The target is a DUF7693 domain-containing protein from Pseudomonas. Its binding site combines exposed strands with neighbouring loops and helices.

Target sequence: MSEQMPLSAREVYQVLKDVAQGVRQLVVLSVCKTDLLTIRAEIDGWQLTLRNEEGSPLCCEYCMAPDGREGSLQHWHRCGTDPAAFLSGWEHSQLERALKNL

The binder is a nanobody (VHH), starting from this sequence: QVQLVESGGGLVQAGGSLRLSCAASGFTISSYNMAWFRRAPGKEREFVAAILSRSGRTYYADSVKGRFTISRDHAKNTVSLQMNSLRPEDTAVYYCAAGRKVIIYPLSEDSVDYWGQGTRVTVSA

Predicted starting complex, target first:
């Protein structure tokens, strides 16, 4: 059950930024067999669904924080932006390059 | 000079337990993701368990969850694999592995910088 304050895009951005900068580690748990573009990953107990599509920026479709709060791209778009949009170009490149060989 | 030396392998009956140990030298294990992989006869080497350098979080292959436990001892600079409720399909050569990557996919051999020599585990019916 969602908390009264849903997970913000900026909170998820901070976790992704930390991975890009080498502060936190990301474990790829699975890649969706049907589209090969959807990646389930974990970062220090944060559970993420990422989409790494050729020709498009890395996208975080869904995240659940360790405290159980959830966020989704649909919700974040109503609030103005997705978590990956806060990343610098260099941070995007670091994450996309590392995930590209999936 | 970096070295990983496994020990604790052997012959055990199904349902039994074994504890594998991996002594690391030439580096501090706290700086590395540590892992165990295994290769069964006629099969490709597969991931078994890992413990991440920064968080200490552990990850297990589905086939061993609830039966195997990875741990590390910073004072002895060792990583261990406690294997309980052993099955004949756990028969394999077990390899200690170390890596420094930030993004680990799919906990694959491509993320490994250093390998041990392997220790043989045989689980009889």
């Amino acid at each position: 059950m969602s908390e009264q304050m849903p997970l913000s895009a900026r909170e998820v951005y901070q976790v992704l930024k930390d991975v890009a900068q080498g502060v936190r580690q990301l474990v790829v748990l699975s890649v969706c067999k049907t589209d090969l573009l959807t990646i389930r990953a974990e970062i220090d107990g944060w559970q993420l669904t990422l989409r790494n599509e050729e020709g498009s920026p890395l996208c975080c479709e869904y995240c659940m924080a360790p405290d159980g709060r959830e966020g989704s791209l649909q919700h974040w778009h109503r609030c103005g932006t997705d978590p990956a949009a806060f990343l610098s170009g260099w941070e995007h490149s670091q994450l996309e390059r590392a995930l590209k060989n999936l | 000079q970096v070295q990983l030396v496994e020990s604790g392998g052997g012959l055990v009956q199904a349902g039994g337990s074994l504890r594998l140990s991996c002594a690391a030298s030439g580096f501090t294990i706290s700086s590395y993701n540590m892992a165990w992989f295994r290769r069964a006869p006629g099969k490709e080497r597969e991931f078994v368990a890992a413990i991440l350098s920064r968080s200490g979080r552990t990850y297990y292959a589905d086939s061993v969850k609830g039966r195997f436990t990875i741990s590390r001892d910073h004072a002895k600079n060792t990583v261990s694999l406690q294997m309980n409720s052993l099955r004949p399909e756990d028969t394999a050569v077990y390899y200690c592995a170390a890596g420094r990557k930030v993004i680990i996919y799919p906990l694959s051999e491509d993320s490994v910088d250093y390998w041990g020599q392997g220790t043989r585990v045989t689980v009889s019916a």

Numbering runs sequentially along each chain, not by an antibody scheme. The site centres on target Q25 through L29, with acidic E42 and D44 on one side and hydrophobic V19, L95, A98 and L102 on the other. All structures and outcomes here are computed from predicted complexes and their interfaces, not measured. Each round changes the baseline, the best design so far, and is compared with it.

## Round 1: R57L/Y59L

In the binder's CDR2, R57 forms a salt bridge with target E42 and touches D44, while Y59 rests on target V27, L29 and E42, hydrogen-bonding to the last. R57L/Y59L is predicted to be strongly detrimental. No reliable binding arrangement emerges, perhaps because leucines offer E42 no polar partner, though the two changes cannot be separated here.

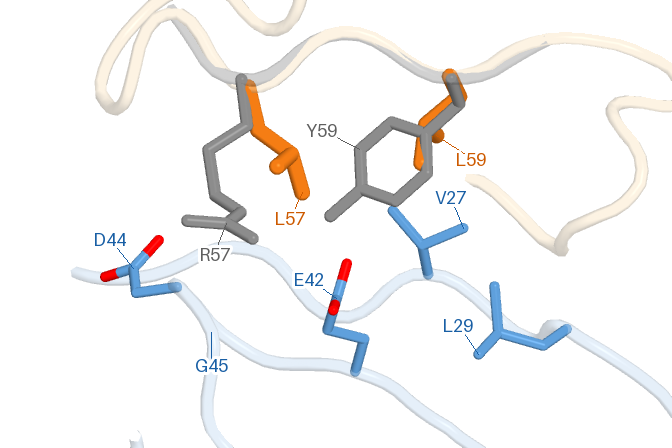
R57L/Y59L laid onto the baseline pose near target V27, L29, E42 and D44, with old side chains gray, new ones orange and target residues blue. In every panel, a dashed line is a polar contact in that particular model; the text counts only contacts that most of the models share.

## Round 2: D110N

Binder D110, in CDR3, has no consistent target contact. If the binder takes on D110N, its predicted engagement is impaired. Its placement also becomes uncertain. No lost contact explains this, although the charge might help shape the loop.

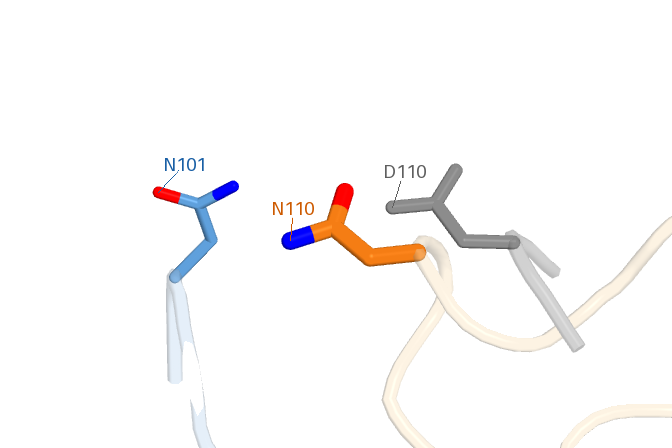
D110N, shown with target N101.

## Round 3: R57S/Y105L

R57S/Y105L replaces the arginine beside target E42 and D44 and the CDR3 tyrosine lying against target V28, V31 and L102. The variant is expected to be less able to bind. It cannot be placed with confidence, and either smaller side chain could be responsible.

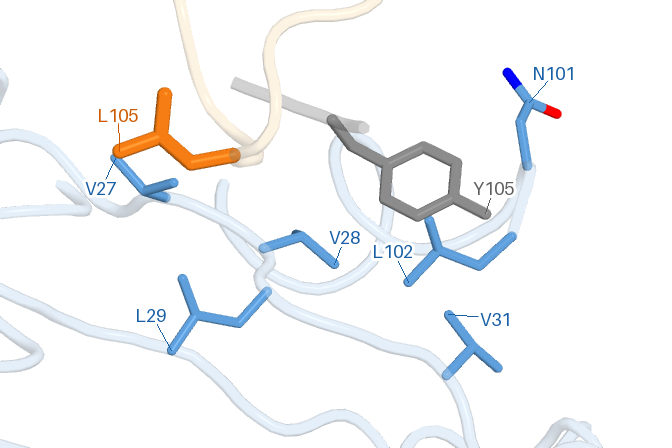
Y105L laid onto the baseline pose, with target residues including V28, V31 and L102.

## Round 4: L107H/S108N

Neither L107 nor S108 in the binder's CDR3 touches the target steadily. L107H/S108N is predicted to be beneficial and becomes the baseline. H107 still has no regular partner, and N108 only grazes target N101. A more polar surface may suit this stretch of loop, but the contacts explain little and neither change can be credited alone.

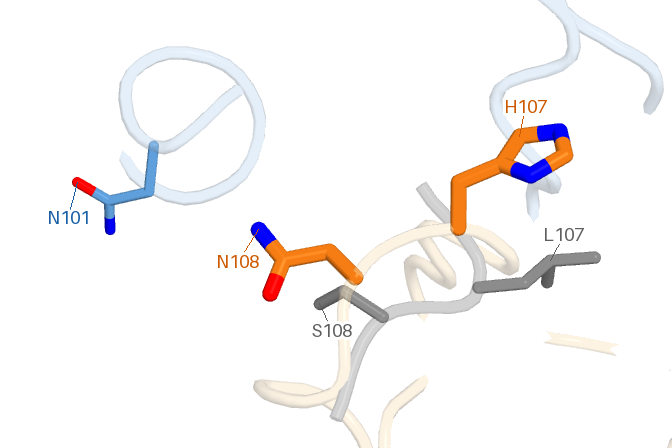
L107H/S108N near target N101, with the old binder laid onto the new pose.

## Round 5: Y105N

In this baseline, binder Y105 lies against target V28 and L102. With Y105N, engagement is expected to suffer. Asparagine keeps V28 but loses L102, suggesting that a short polar side chain cannot span this hydrophobic patch.

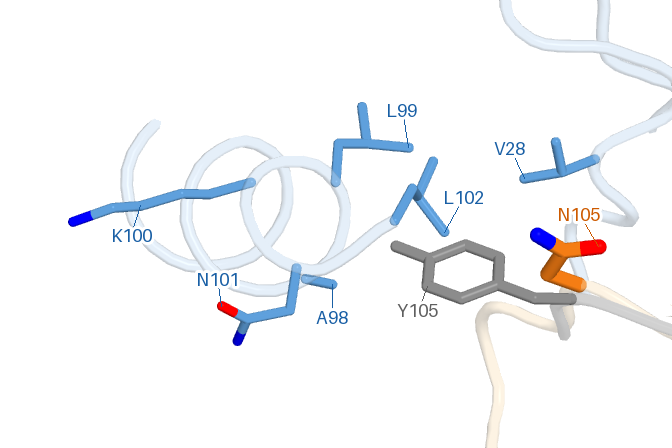
Y105N, with target V28 and the stretch from A98 to L102.

## Round 6: R54I

Binder R54, in CDR2, hydrogen-bonds to the backbone of target G22, and meets target Q25 through packing and a backbone hydrogen bond. R54I is predicted to leave the binder better able to bind, and it is carried forward. Isoleucine keeps both Q25 interactions and gives up the G22 bond. That bond may not repay the cost of immobilising and partly desolvating an arginine.

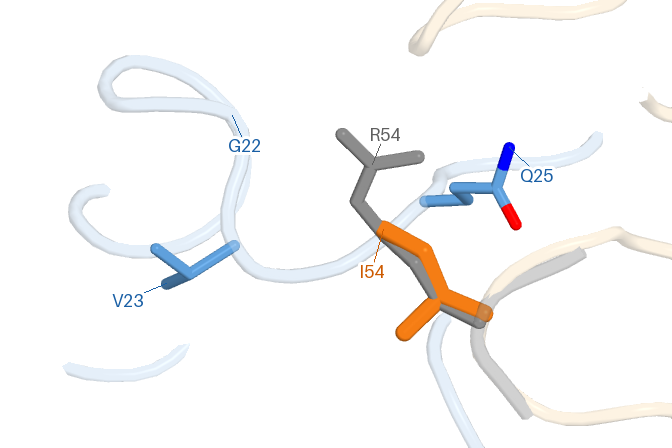
R54I beside target G22, V23 and Q25.

## Round 7: Y59G

Y59G removes the binder side chain that covers target V27 and L29 and hydrogen-bonds to E42. The computed effect is severely detrimental. No dependable pose remains, plausibly because glycine both empties this space and loosens the backbone.

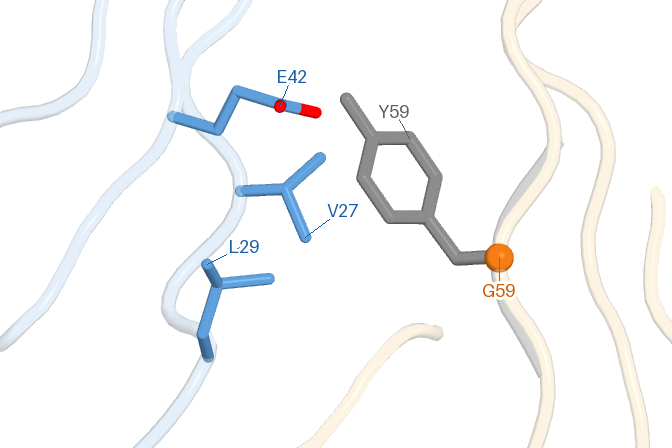
Y59G laid onto the baseline pose, with target V27, L29 and E42.

## Round 8: Y105R

Binder Y105 now touches target V28, V31 and L102. If the binder takes on Y105R, its modelled engagement weakens. Arginine reaches V28 and L102 but not V31, and binder I103 loses target L95. Length alone seems a poor substitute for a broad, uncharged ring.

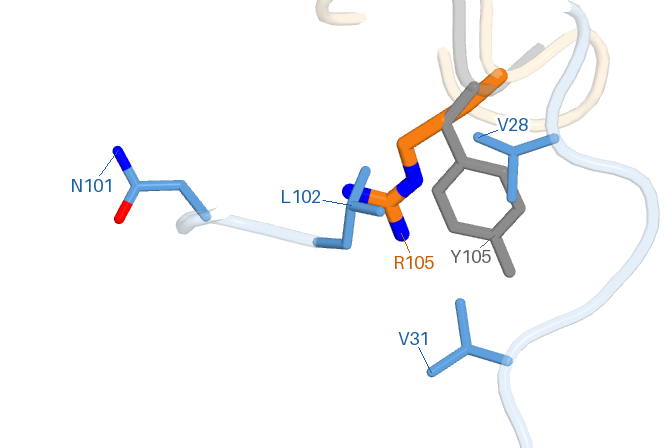
Y105R, with target V28, V31, N101 and L102.

## Round 9: I103F

Binder I103, in CDR3, nestles among target V19, L26, L95 and A98. I103F is expected to leave the binder far less able to bind. The ring keeps L26 and A98 but trades V19 and L95 for target V28 and L102. It is probably too bulky to sit where isoleucine does, hydrophobic though it is.

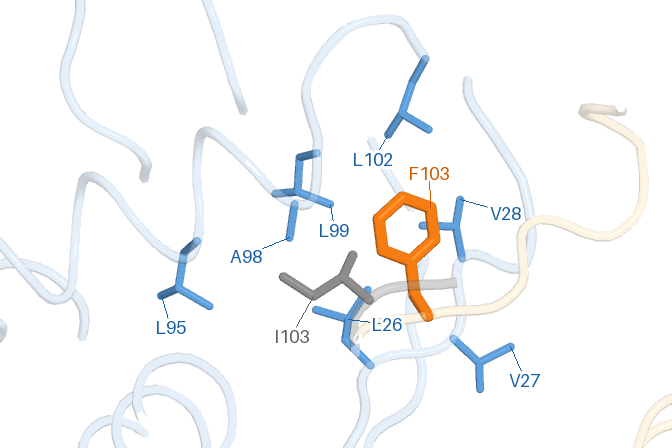
I103F among target L26, V28, L95, A98 and L102.

## Round 10: N33P/Y59R

Binder N33, in CDR1, hydrogen-bonds to target Q25, while binder Y59 covers target V27, L29 and E42. N33P/Y59R is computed to be highly detrimental. The complex has no well-defined arrangement. Proline cannot reproduce the amide's bond and arginine lacks the ring, so either change may contribute.

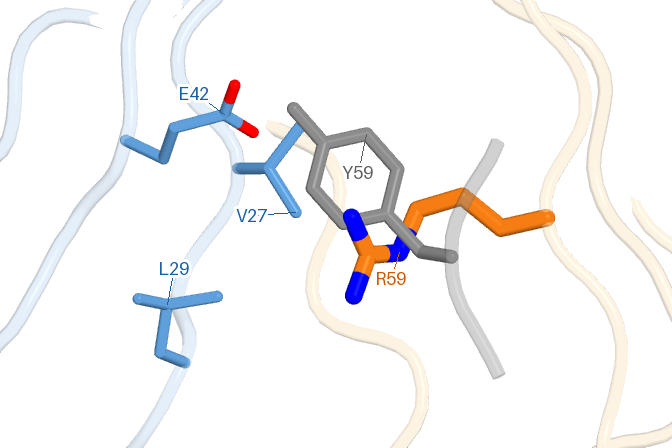
Y59R, with target V27, L29 and E42.

## Round 11: I103L/I104V

Binder I103 sits among target V19, L26, L95 and A98. Its neighbour I104 touches target Q25 and pairs backbone to backbone with L26 and V28, as strands do in a sheet. With I103L/I104V, predicted engagement falls sharply. L103 has no steady contact, V104 touches target V27 without the backbone pairing, and binder K101 loses its backbone bond to Q25. Together, these conservative-looking changes appear to dislodge the CDR3 strand.

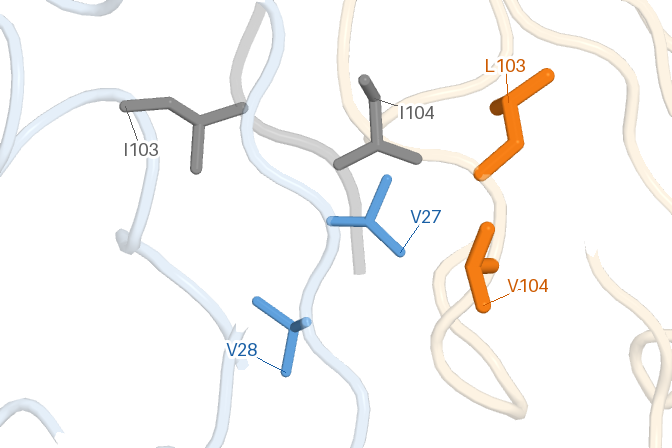
I103L/I104V near target V27 and V28, with the old binder laid onto the new pose.

## Round 12: L52F

Binder L52, in CDR2, presses against target Q25 and V27. The L52F variant is expected to bind much less well. Its position on the target is unresolved, possibly because the larger, rigid ring crowds a space that leucine already fills.

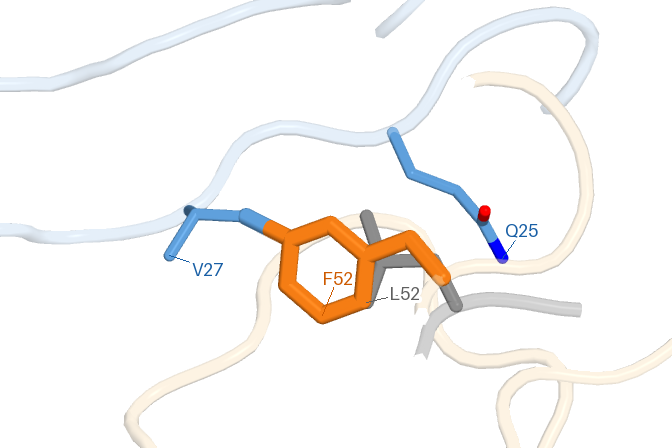
L52F beside target Q25 and V27.

## Round 13: N33R

N33R replaces the small binder amide that hydrogen-bonds to target Q25. The predicted verdict is strongly detrimental. No trustworthy pose is found, and a likely reason is that a long, charged side chain does not fit among the binder residues surrounding Q25.

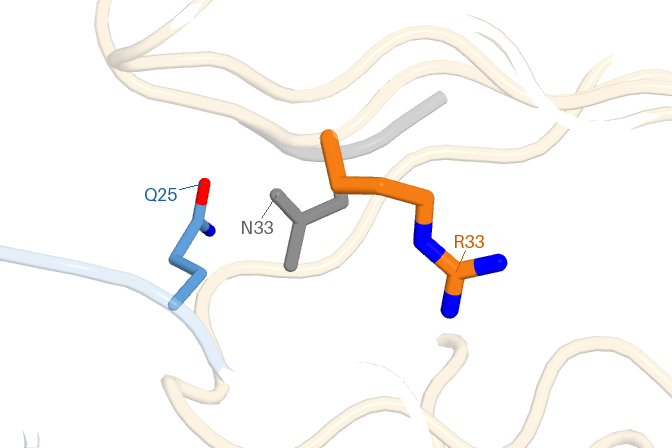
N33R, with target Q25.

## Round 14: V112F

Binder V112, late in CDR3, makes no lasting contact with the target. If the binder takes on V112F, its engagement is predicted to improve, so the change joins the baseline. F112 has no steady target contact either, leaving the gain unexplained by the interface. The ring might support the loop from within the binder.

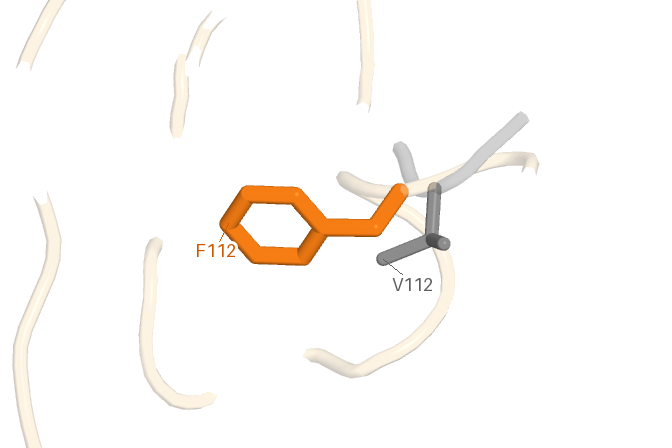
V112F, with no target residue close enough to be drawn.

## Round 15: Y59A

Y59A trims to a methyl group the binder tyrosine that meets target V27, L29 and E42. The variant is expected to be less able to bind. Alanine holds none of those contacts steadily, presumably because it is too short to reach.

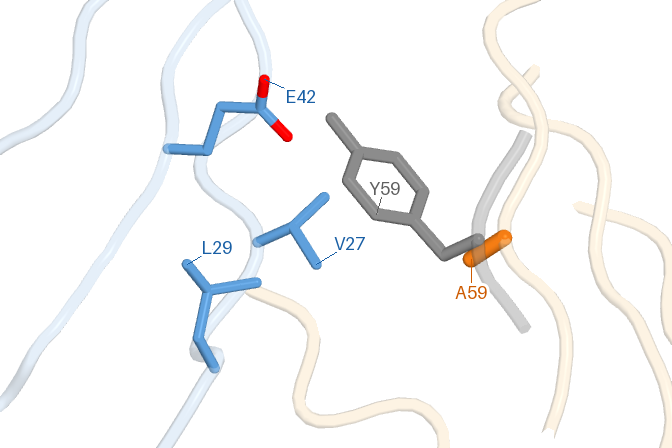
Y59A, with target V27, L29 and E42.

## Round 16: Y59L

Y59L, this time on its own, replaces the same ring over target V27, L29 and E42. It is computed to be detrimental. Leucine touches only V27, which binder L52 no longer contacts, while binder I103 gains target L99. Along with the glycine and alanine variants, this suggests that the position needs tyrosine's breadth, its hydroxyl, or both.

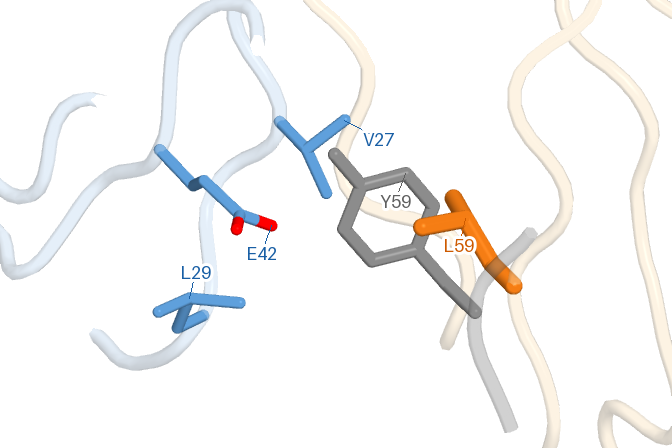
Y59L, with target V27, L29 and E42.

## Round 17: N33D

N33D puts a similarly shaped acid in place of the binder amide bonded to target Q25. Engagement is expected to be impaired. Aspartate keeps the bond, but binder S53 loses its own to Q25, while binder I103 gains target L99. The charge may disturb the polar network, so both size and neutrality seem to matter here.

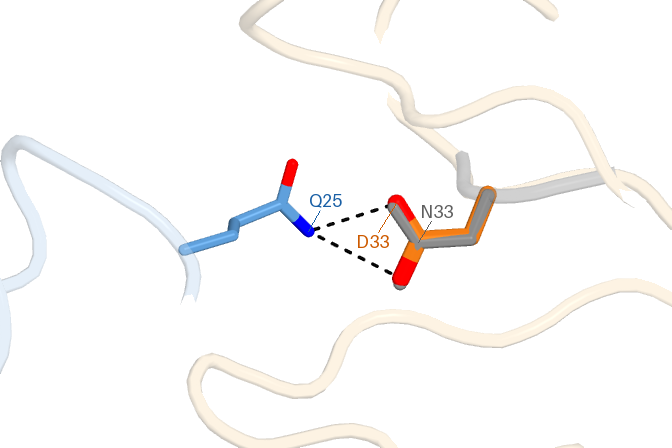
N33D beside target Q25.

## Round 18: I103L

I103L alone moves the branch point of the binder side chain that contacts target V19, L26, L95 and A98. The variant is predicted to bind less well. Leucine keeps L26 and A98 and picks up target V28 and L99, but like phenylalanine it loses V19 and L95. This recess appears to select for shape as well as hydrophobicity.

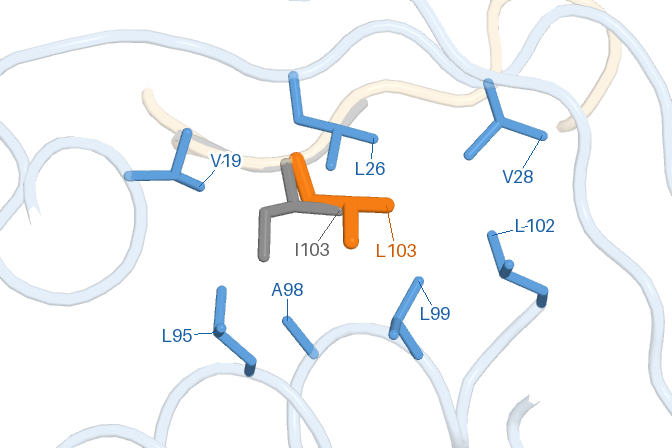
I103L among target V19, L26, V28, L95, A98 and L99.

## Round 19: K101S/I104A

Binder K101 makes a backbone hydrogen bond to target Q25, and binder I104 touches Q25 while pairing with the backbone of target L26 and V28. K101S/I104A is predicted to be very detrimental. Those hydrogen bonds survive, but A104 no longer rests against Q25 and binder V102 loses target V19. Binder S53 gains a backbone bond to Q25, and binder I103 gains target L99. Side chains thus seem to matter even where backbones do the bonding, though neither change is isolated.

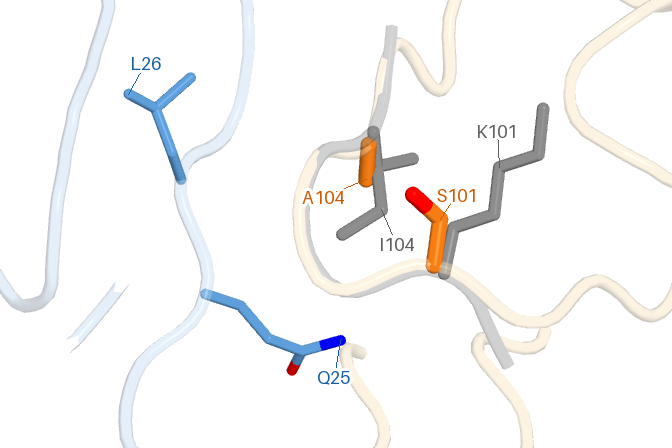
K101S/I104A, with target Q25 and L26.

## What the target wants

The best design overall carries R54I/L107H/S108N/V112F. It is predicted to bind far better than the start, and its interface is modelled with confidence.

Final sequence: QVQLVESGGGLVQAGGSLRLSCAASGFTISSYNMAWFRRAPGKEREFVAAILSISGRTYYADSVKGRFTISRDHAKNTVSLQMNSLRPEDTAVYYCAAGRKVIIYPHNEDSFDYWGQGTRVTVSA

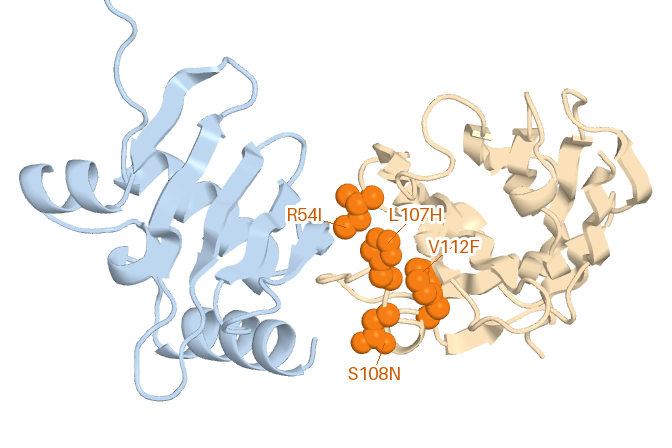
The whole final complex, with the target pale blue, the binder pale orange and side chains that differ from the start as orange spheres.

The predictions favor a CDR3 that pairs with the backbone of target L26 and V28 through binder V102 and I104. Between them, position 103 does best as isoleucine, fitted against target V19, L26, L95 and A98. Position 105 does best as a broad tyrosine across target V28, V31 and L102.

Around target Q25, they favor a small neutral amide at binder position 33, hydrogen bonds from S53 and the K101 backbone, and aliphatic side chains at 52 and 54. Nearby, binder Y59 covers target V27 and L29 while bonding to E42. Binder R57 ends up touching only target D44, and since it is never changed alone, its own worth is uncertain.

The changes to avoid are extra bulk at binder 52 or 103, altered branching at 103, charge at 33, replacement of the tyrosines at 59 and 105, and trimming 101 and 104 together. The predicted gains come from isoleucine at 54 and from CDR3 positions with little direct contact, namely the H107/N108 pair and F112. Even there, D110N cautions that a residue with no steady target contact can still be worth keeping.